Designing a minibinder for a Microbacteriaceae DNA mismatch repair protein

An arginine stands out from a strand of this target, offering a positive charge beside a patch of hydrophobic side chains. It belongs to a DNA mismatch repair protein from Microbacteriaceae, of which the sequence here may be a single domain.

Target sequence: MTDTPFLAPLRAALPEVASVRGLALVPVKDGLWRVTGRSGAVLGHIERKLDDRGESFAARRLLPATRTLDLGTFWQLADAADCFR

Starting binder, 92 residues: SEYKKILNEMIEIIKKIASNDKDPEEIEQMNELINYIEKIIKNGDFTLDNAKDIQEGAQDTLDLVAEDMPGFGKDFERLLKLAQELVKLAAQ

Computed backbone of the complex, before any changes:
Amino acid sequence: MTDTPFLAPLRAALPEVASVRGLALVPVKDGLWRVTGRSGAVLGHIERKLDDRGESFAARRLLPATRTLDLGTFWQLADAADCFR
Amino acid sequence: SEYKKILNEMIEIIKKIASNDKDPEEIEQMNELINYIEKIIKNGDFTLDNAKDIQEGAQDTLDLVAEDMPGFGKDFERLLKLAQELVKLAAQ
Repeated sequence: MTDTPFLAPLRAALPEVASVRGLALVPVKDGLWRVTGRSGAVLGHIERKLDDRGESFAARRLLPATRTLDLGTFWQLADAADCFR
Repeated sequence: SEYKKILNEMIEIIKKIASNDKDPEEIEQMNELINYIEKIIKNGDFTLDNAKDIQEGAQDTLDLVAEDMPGFGKDFERLLKLAQELVKLAAQ
């Protein structure tokens, strides 16, 4: 634990990158993923939500000037990811 | 150098965002990124790996902060463009 880069310890505590529907889902924090395409382009984010009806996954497309477009909320992570294909 | 100019502009953007943020965890993350970039400048450690680490840190900052600060969308966009330029320079 000597000279650690600024974010390396935080990333080490997160799950591994997952491949879903040909996309890479990069965990950023618990319940938040960055969605990247095959070229490495950042397409948007998926956020896990938990409420009285249970767990769901909200997909948001990243637009210019860091704006977002809601793509919908889904019962399965893979279905949320599918919105970015 | 061009590399240092990019790094200094990135620091100024991150400082601007951090000075307007109220979330202490977000501010701490942004300060850690600033500190990392400042170390790179001081040591002259302009490697491709370090440029990629800076790029990932800038992207992490956007992922975690930009939605909470919608008035800074163009600042985040510029930050990521600078990070891309940094990686391109380091790869030459």

That arginine is the target's Arg34, and it begins with salt bridges to Glu56, Asp60 and Asp63 on the binder's helix 3. Helix 2 lies against the target's N-terminal stretch around Phe6, while helix 4 meets a target loop and strand at Ala65 and Thr66.

All structures and binding outcomes here are computed predictions, not measurements. Each candidate is built from and compared with the parent, the best design so far. Changes are always in the binder, and because they come in groups, explanations are inferences.

Candidate 1. With glutamine in place of Glu26 and glutamate in place of Asp53, the predicted interface is more stable. On helix 3, Asp53 only grazes the target's Phe6, whereas Glu53 rests against target Pro5 and hydrogen bonds to the backbone of Leu7. The extra methylene plausibly supplies the reach. The binder's Glu32 and Glu56 also settle onto target Phe6 and Leu7, respectively. Position 26, on helix 2, has no lasting contact either way. This becomes the parent.

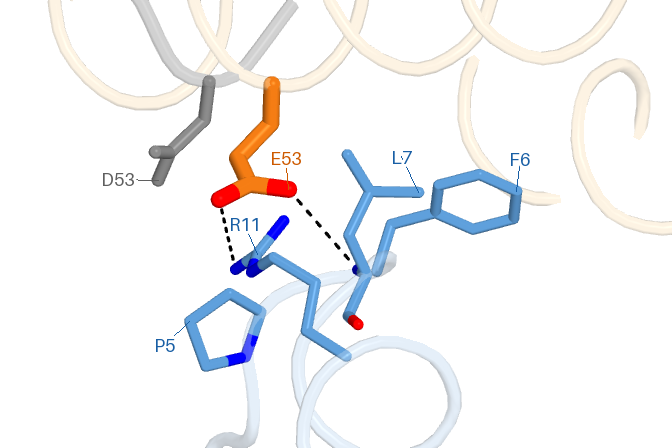
Glutamate in place of Asp53, with the old side chain gray, the new one orange, and target Pro5, Phe6, Leu7 and Arg11 blue. In every panel, a dashed line is a polar contact in that particular model; some don't hold up in repeat predictions, and the text doesn't count them.

Candidate 2. Isoleucine in place of Leu64 and aspartate in place of Glu77 make a better predicted binder than the parent. On helix 4, Asp77 keeps the hydrogen bond to the target's Ala65 backbone but gives up packing there, and Ile64 on helix 3 eases away from target Val28 and Lys29. Target Thr66 gains packing from the binder's Ala66 and loses a hydrogen bond from Gly73, while binder Glu67 nears the like-charged target Glu47. These mixed contacts do not explain the gain. Both changes are kept.

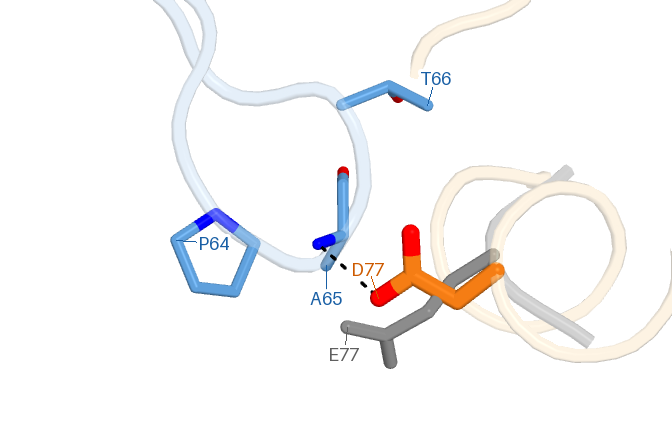
Aspartate in place of Glu77, beside target Pro64, Ala65 and Thr66.

Candidate 3. This variant has leucine in place of Thr61 and lysine in place of Glu85, and its computed binding is weaker than the parent's. Neither position, on helices 3 and 4, steadily touches the target before or after, so the cause may lie within the binder. The parent stays.

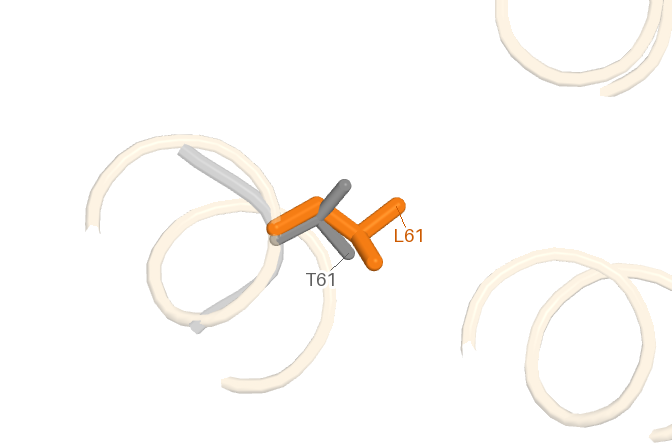
Leucine in place of Thr61, with no target residue near enough to draw.

Candidate 4. Carrying serine in place of Glu32 and aspartate in place of Glu56, the modelled complex appears less stable. Glu56 lies against target Leu7 and forms salt bridges with Arg11 and Arg34, but Asp56 only brushes Arg34, suggesting that the charge needs a longer arm. The binder's Glu53 also loses its bond to target Leu7. Ser32 keeps target Phe6 and adds Pro9, yet new packing here and elsewhere apparently cannot compensate. Neither change is kept.

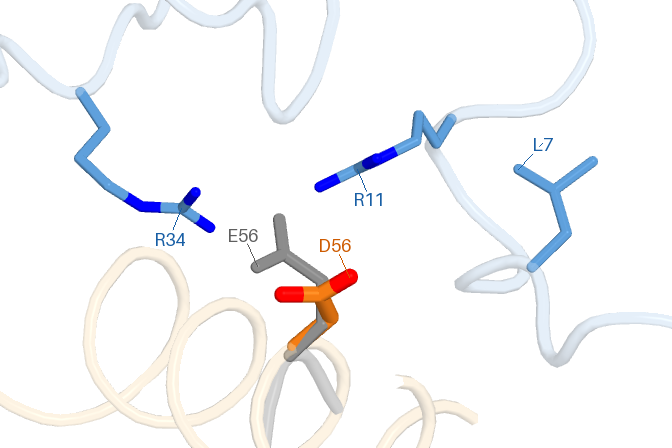
Aspartate in place of Glu56, near target Leu7, Arg11 and Arg34.

Candidate 5. With leucine in place of Glu56 and isoleucine in place of Phe76, the binder is expected to bind far less avidly. Leucine cannot form salt bridges with the target's arginines, and Ile76 on helix 4 scarcely reaches target Thr66, where the phenyl ring sits in the parent. The binder shifts, picking up target Gly40 and Val42 but losing Glu53's hydrogen bonds to the target backbone. The parent stands.

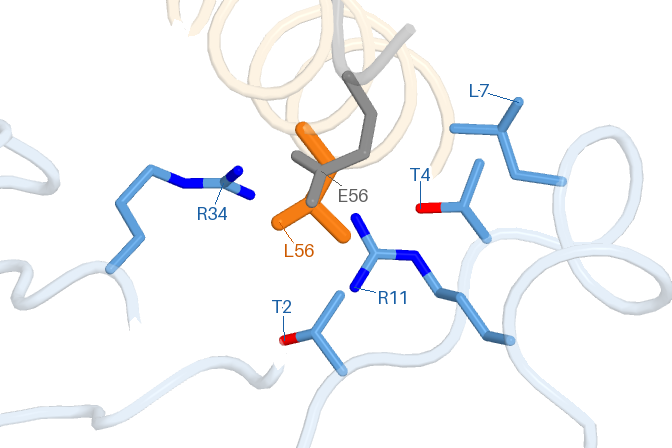
Leucine in place of Glu56, with target Leu7, Arg11 and Arg34 among its neighbours.

Candidate 6. Carrying glutamate in place of Gly57 and histidine in place of Phe76, the binder is predicted to attach far less firmly. No reliable bound arrangement emerges, so the new contacts are unknown. Gly57 on helix 3 just skims target Leu7 and may leave little room for a side chain, while polar histidine may pack less well against target Thr66. Both changes are dropped.

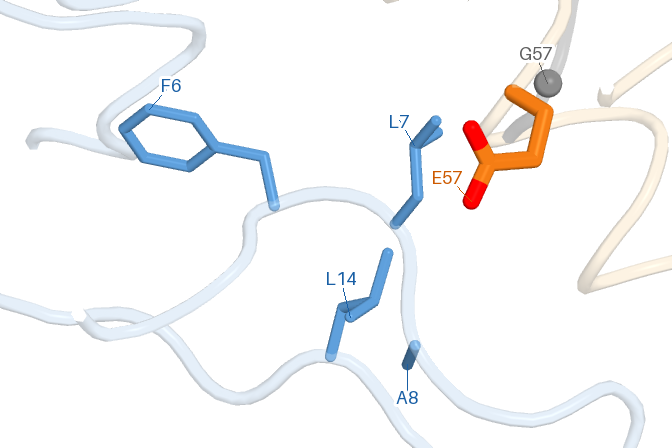
Glutamate in place of Gly57, near target Phe6, Leu7, Ala8 and Leu14.

Candidate 7. With alanine in place of Leu33, asparagine in place of Glu56 and arginine in place of Asp63, the predicted interface is far less stable, and its geometry is uncertain. In the parent, Leu33 meets target Phe6, while Asp63 pairs with target Arg34 and hydrogen bonds to His45. Removing two acids and facing one arginine with another probably spoils the charge match. The parent is retained.

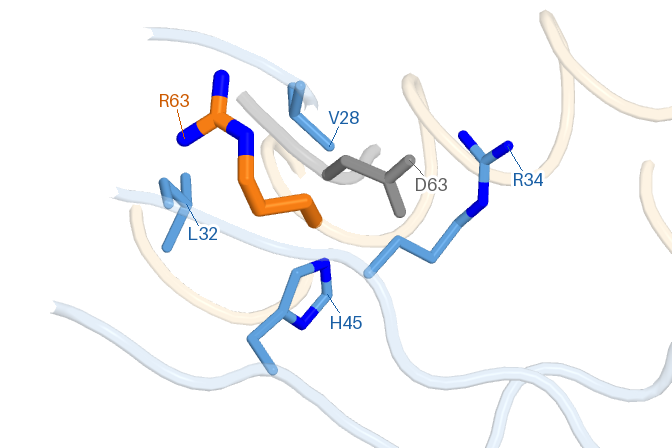
Arginine in place of Asp63, near target Val28, Leu32, Arg34 and His45.

Candidate 8. Isoleucine in place of Lys74 and phenylalanine in place of Asp77 make a much poorer predicted binder, one that cannot be placed with confidence. Lys74 on helix 4 hardly touches target Ala65, but Asp77 hydrogen bonds to that residue's backbone. A phenyl ring cannot do this, which may be the greater loss. Neither change survives.

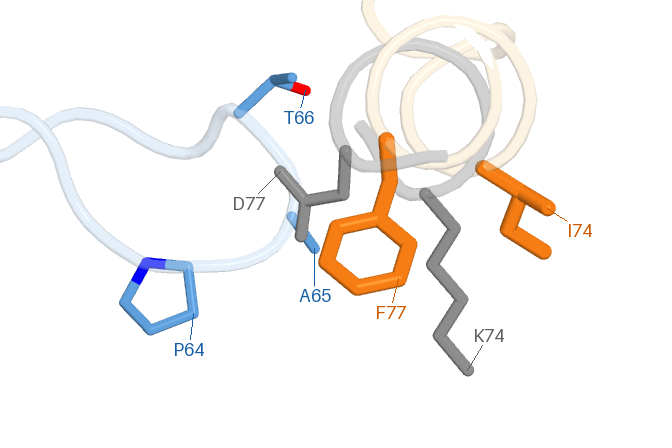
Isoleucine in place of Lys74 and phenylalanine in place of Asp77, beside target Pro64, Ala65 and Thr66.

Candidate 9. Here the binder has arginine in place of Gln59 and valine in place of Lys74, and computed binding is far weaker. The parent's Gln59, on helix 3, lies against target Arg34, so a positive charge there could be repelled, though no dependable structure is available to check this. The parent stays.

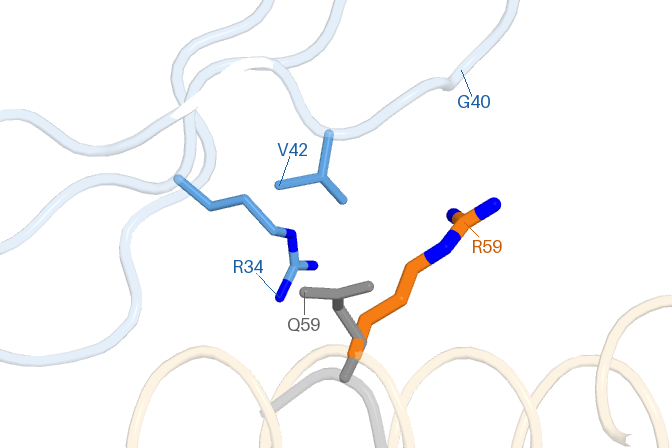
Arginine in place of Gln59, near target Arg34, Gly40 and Val42.

Candidate 10. Carrying arginine in place of Glu56, alanine in place of Gly57 and arginine in place of Lys74, the modelled complex appears far less stable. Its arrangement is unresolved. Charge reversal is the likeliest cause, since the parent's Glu56 pairs with target Arg11 and Arg34, although crowding at position 57 could contribute. All three changes are discarded.

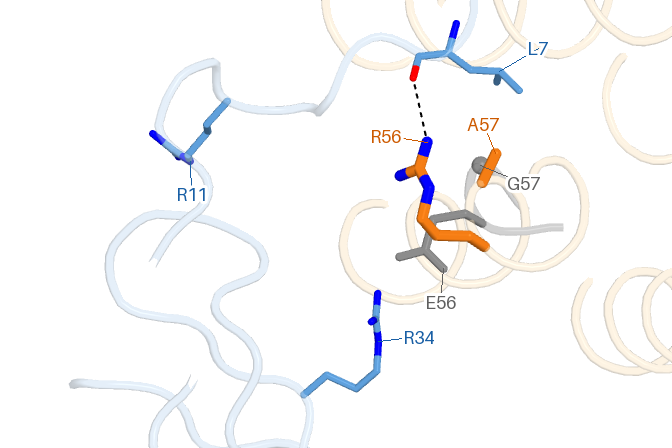
Arginine in place of Glu56 and alanine in place of Gly57, near target Leu7, Arg11 and Arg34.

Candidate 11. With lysine in place of Glu32, methionine in place of Asp60 and asparagine in place of Lys74, the binder is expected to bind more avidly. Asp60's salt bridges to target Arg11 and Arg34 give way to Met60 nestling against target Leu10 and Val28. Target Arg11 still has a partner, switching from the binder's Glu56 to Glu53. Lys32 and Asn74 make much the same contacts as their predecessors, so flexible methionine covering a hydrophobic patch is a plausible, unproven explanation. This becomes the parent.

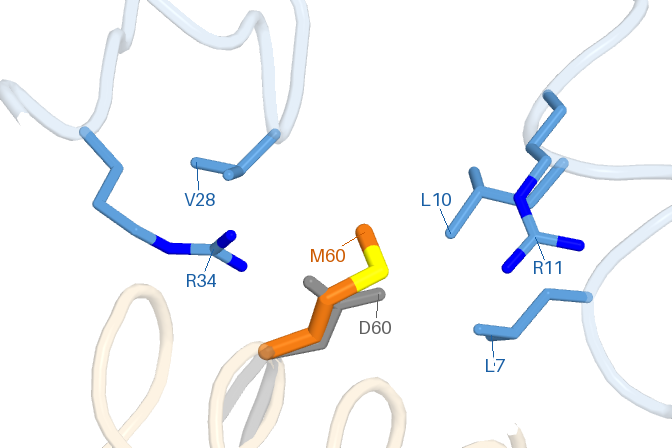
Methionine in place of Asp60, among target Leu7, Leu10, Arg11, Val28 and Arg34.

Candidate 12. Carrying asparagine in place of Glu53 and lysine in place of Asp77, the binder is predicted to attach much less firmly. Shorter, neutral Asn53 touches target Thr4 and Leu7 but lacks the salt bridge to Arg11 and the hydrogen bonds to the Phe6 and Leu7 backbone. Lys77 loses the bond to target Ala65. Two separate anchors seem to fail together, and the parent stands.

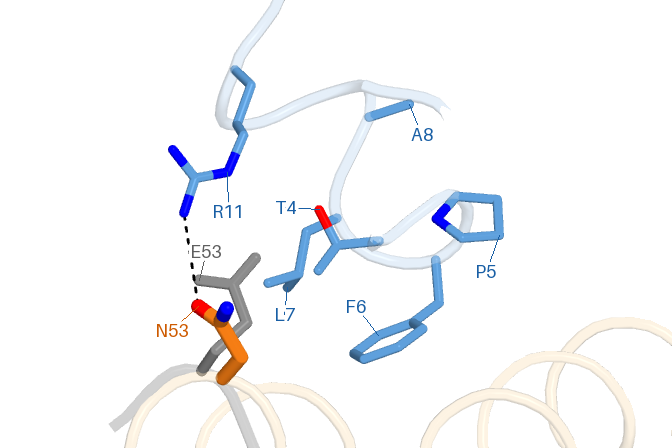
Asparagine in place of Glu53, beside target Thr4 through Ala8 and Arg11.

Candidate 13. With threonine in place of Ile40 and glutamate in place of Leu62, the predicted interface is less stable. The binder's Leu62, on helix 3, packs against the target's own Leu62 and Thr66. Glutamate keeps only the threonine contact, probably because a charge suits a leucine neighbour poorly. Position 40 on helix 2 loses a faint touch on target Thr2. Neither change is kept.

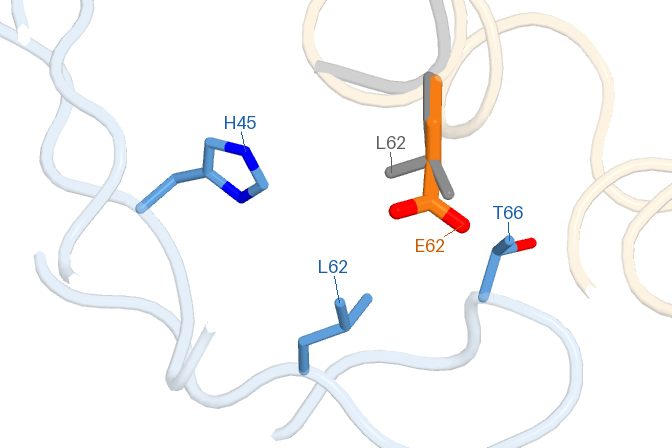
Glutamate in place of the binder's Leu62, near target His45, Leu62 and Thr66.

Candidate 14. Aspartate in place of Gln59 and glutamate in place of Asp63 make a far poorer predicted binder, with no trustworthy placement on the target. Extra negative charge near target Arg34 is evidently not enough. Asp63 fits among target Val28, Arg34 and His45, where a longer acid may overshoot, and Gln59's packing may also be missed. The parent stays.

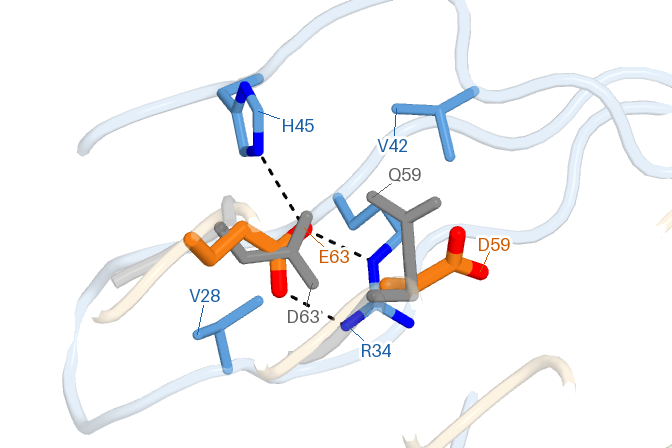
Aspartate in place of Gln59 and glutamate in place of Asp63, near target Val28, Arg34, Val42 and His45.

Candidate 15. This variant has tryptophan in place of Asn43, serine in place of Gly57 and lysine in place of Asp77, and its computed binding is far weaker. The new contacts cannot be read reliably. In the parent, Asn43 on helix 2 and Asp77 hydrogen bond to the target backbone at Met1 and Ala65. Both bonds are plausibly lost, and serine may crowd target Phe6 and Leu7. The changes are dropped.

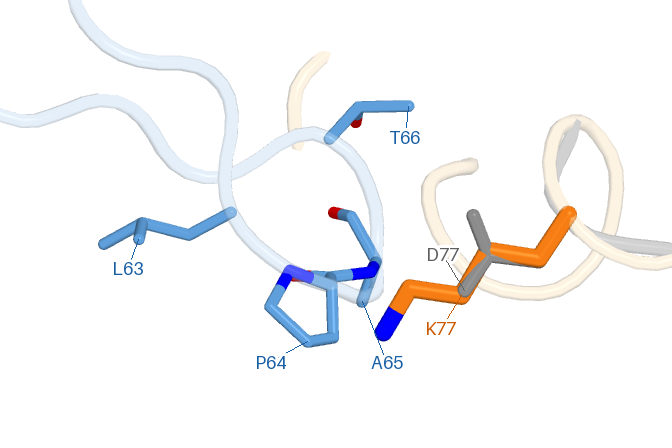
Lysine in place of Asp77, overlaid on the parent's pose beside target Leu63 through Thr66.

Candidate 16. Carrying isoleucine in place of Leu33, glycine in place of Glu56 and isoleucine in place of Met60, the modelled complex appears far less stable and has no well-defined arrangement. Glycine cannot pair with target Arg34 and may loosen helix 3, while branched isoleucine may not reach target Leu10 and Val28 as methionine does. The parent is retained.

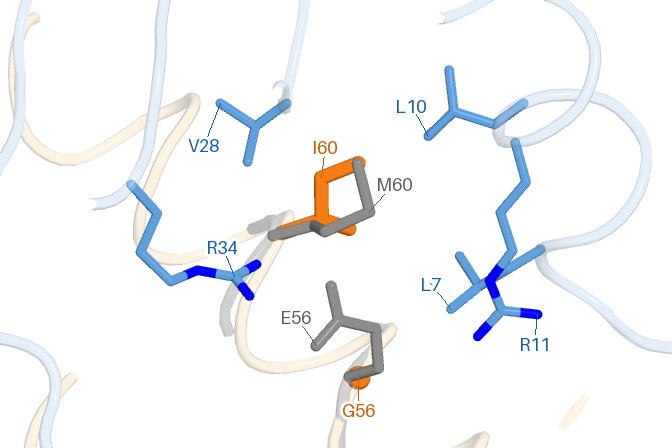
Glycine in place of Glu56 and isoleucine in place of Met60, overlaid on the parent's pose near target Leu7, Leu10, Arg11, Val28 and Arg34.

The best design is candidate 11, predicted to bind far better than the start. It carries Gln26, Lys32, Glu53, Met60, Ile64, Asn74 and Asp77.

Final sequence: SEYKKILNEMIEIIKKIASNDKDPEQIEQMNKLINYIEKIIKNGDFTLDNAKEIQEGAQMTLDIVAEDMPGFGNDFDRLLKLAQELVKLAAQ

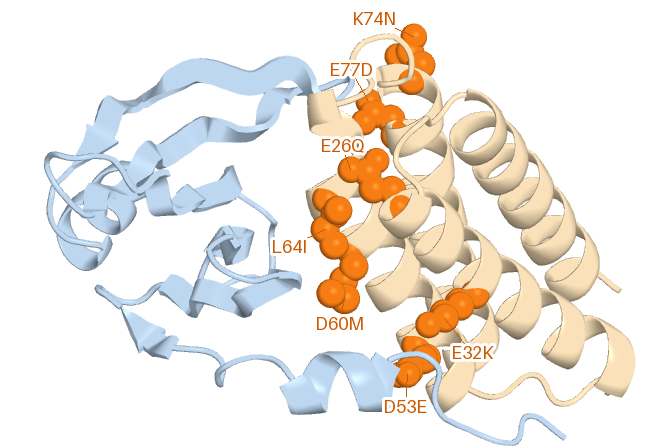
The final complex, with the target pale blue, the binder pale orange and side chains that differ from the start as orange spheres.

The predictions favor a binder whose helix 3 presents acids of particular lengths: glutamate at 53 for the target's N-terminal backbone and Arg11, glutamate at 56 for Arg34, and aspartate at 63 for Arg34 and His45. Between them, they favor neutral Gln59, methionine at 60 against target Leu10 and Val28, and leucine at 62 against target Leu62 and Thr66. On the flanks, the binder's Leu33 and Tyr36 cover target Phe6, Phe76 meets target Thr66, and short, polar Asn43 and Asp77 hold the target backbone.

No change is tested alone, but the predictions argue against positive charges facing target Arg34, resizing the helix 3 acids, replacing Gly57, and putting lysine or phenylalanine at 77.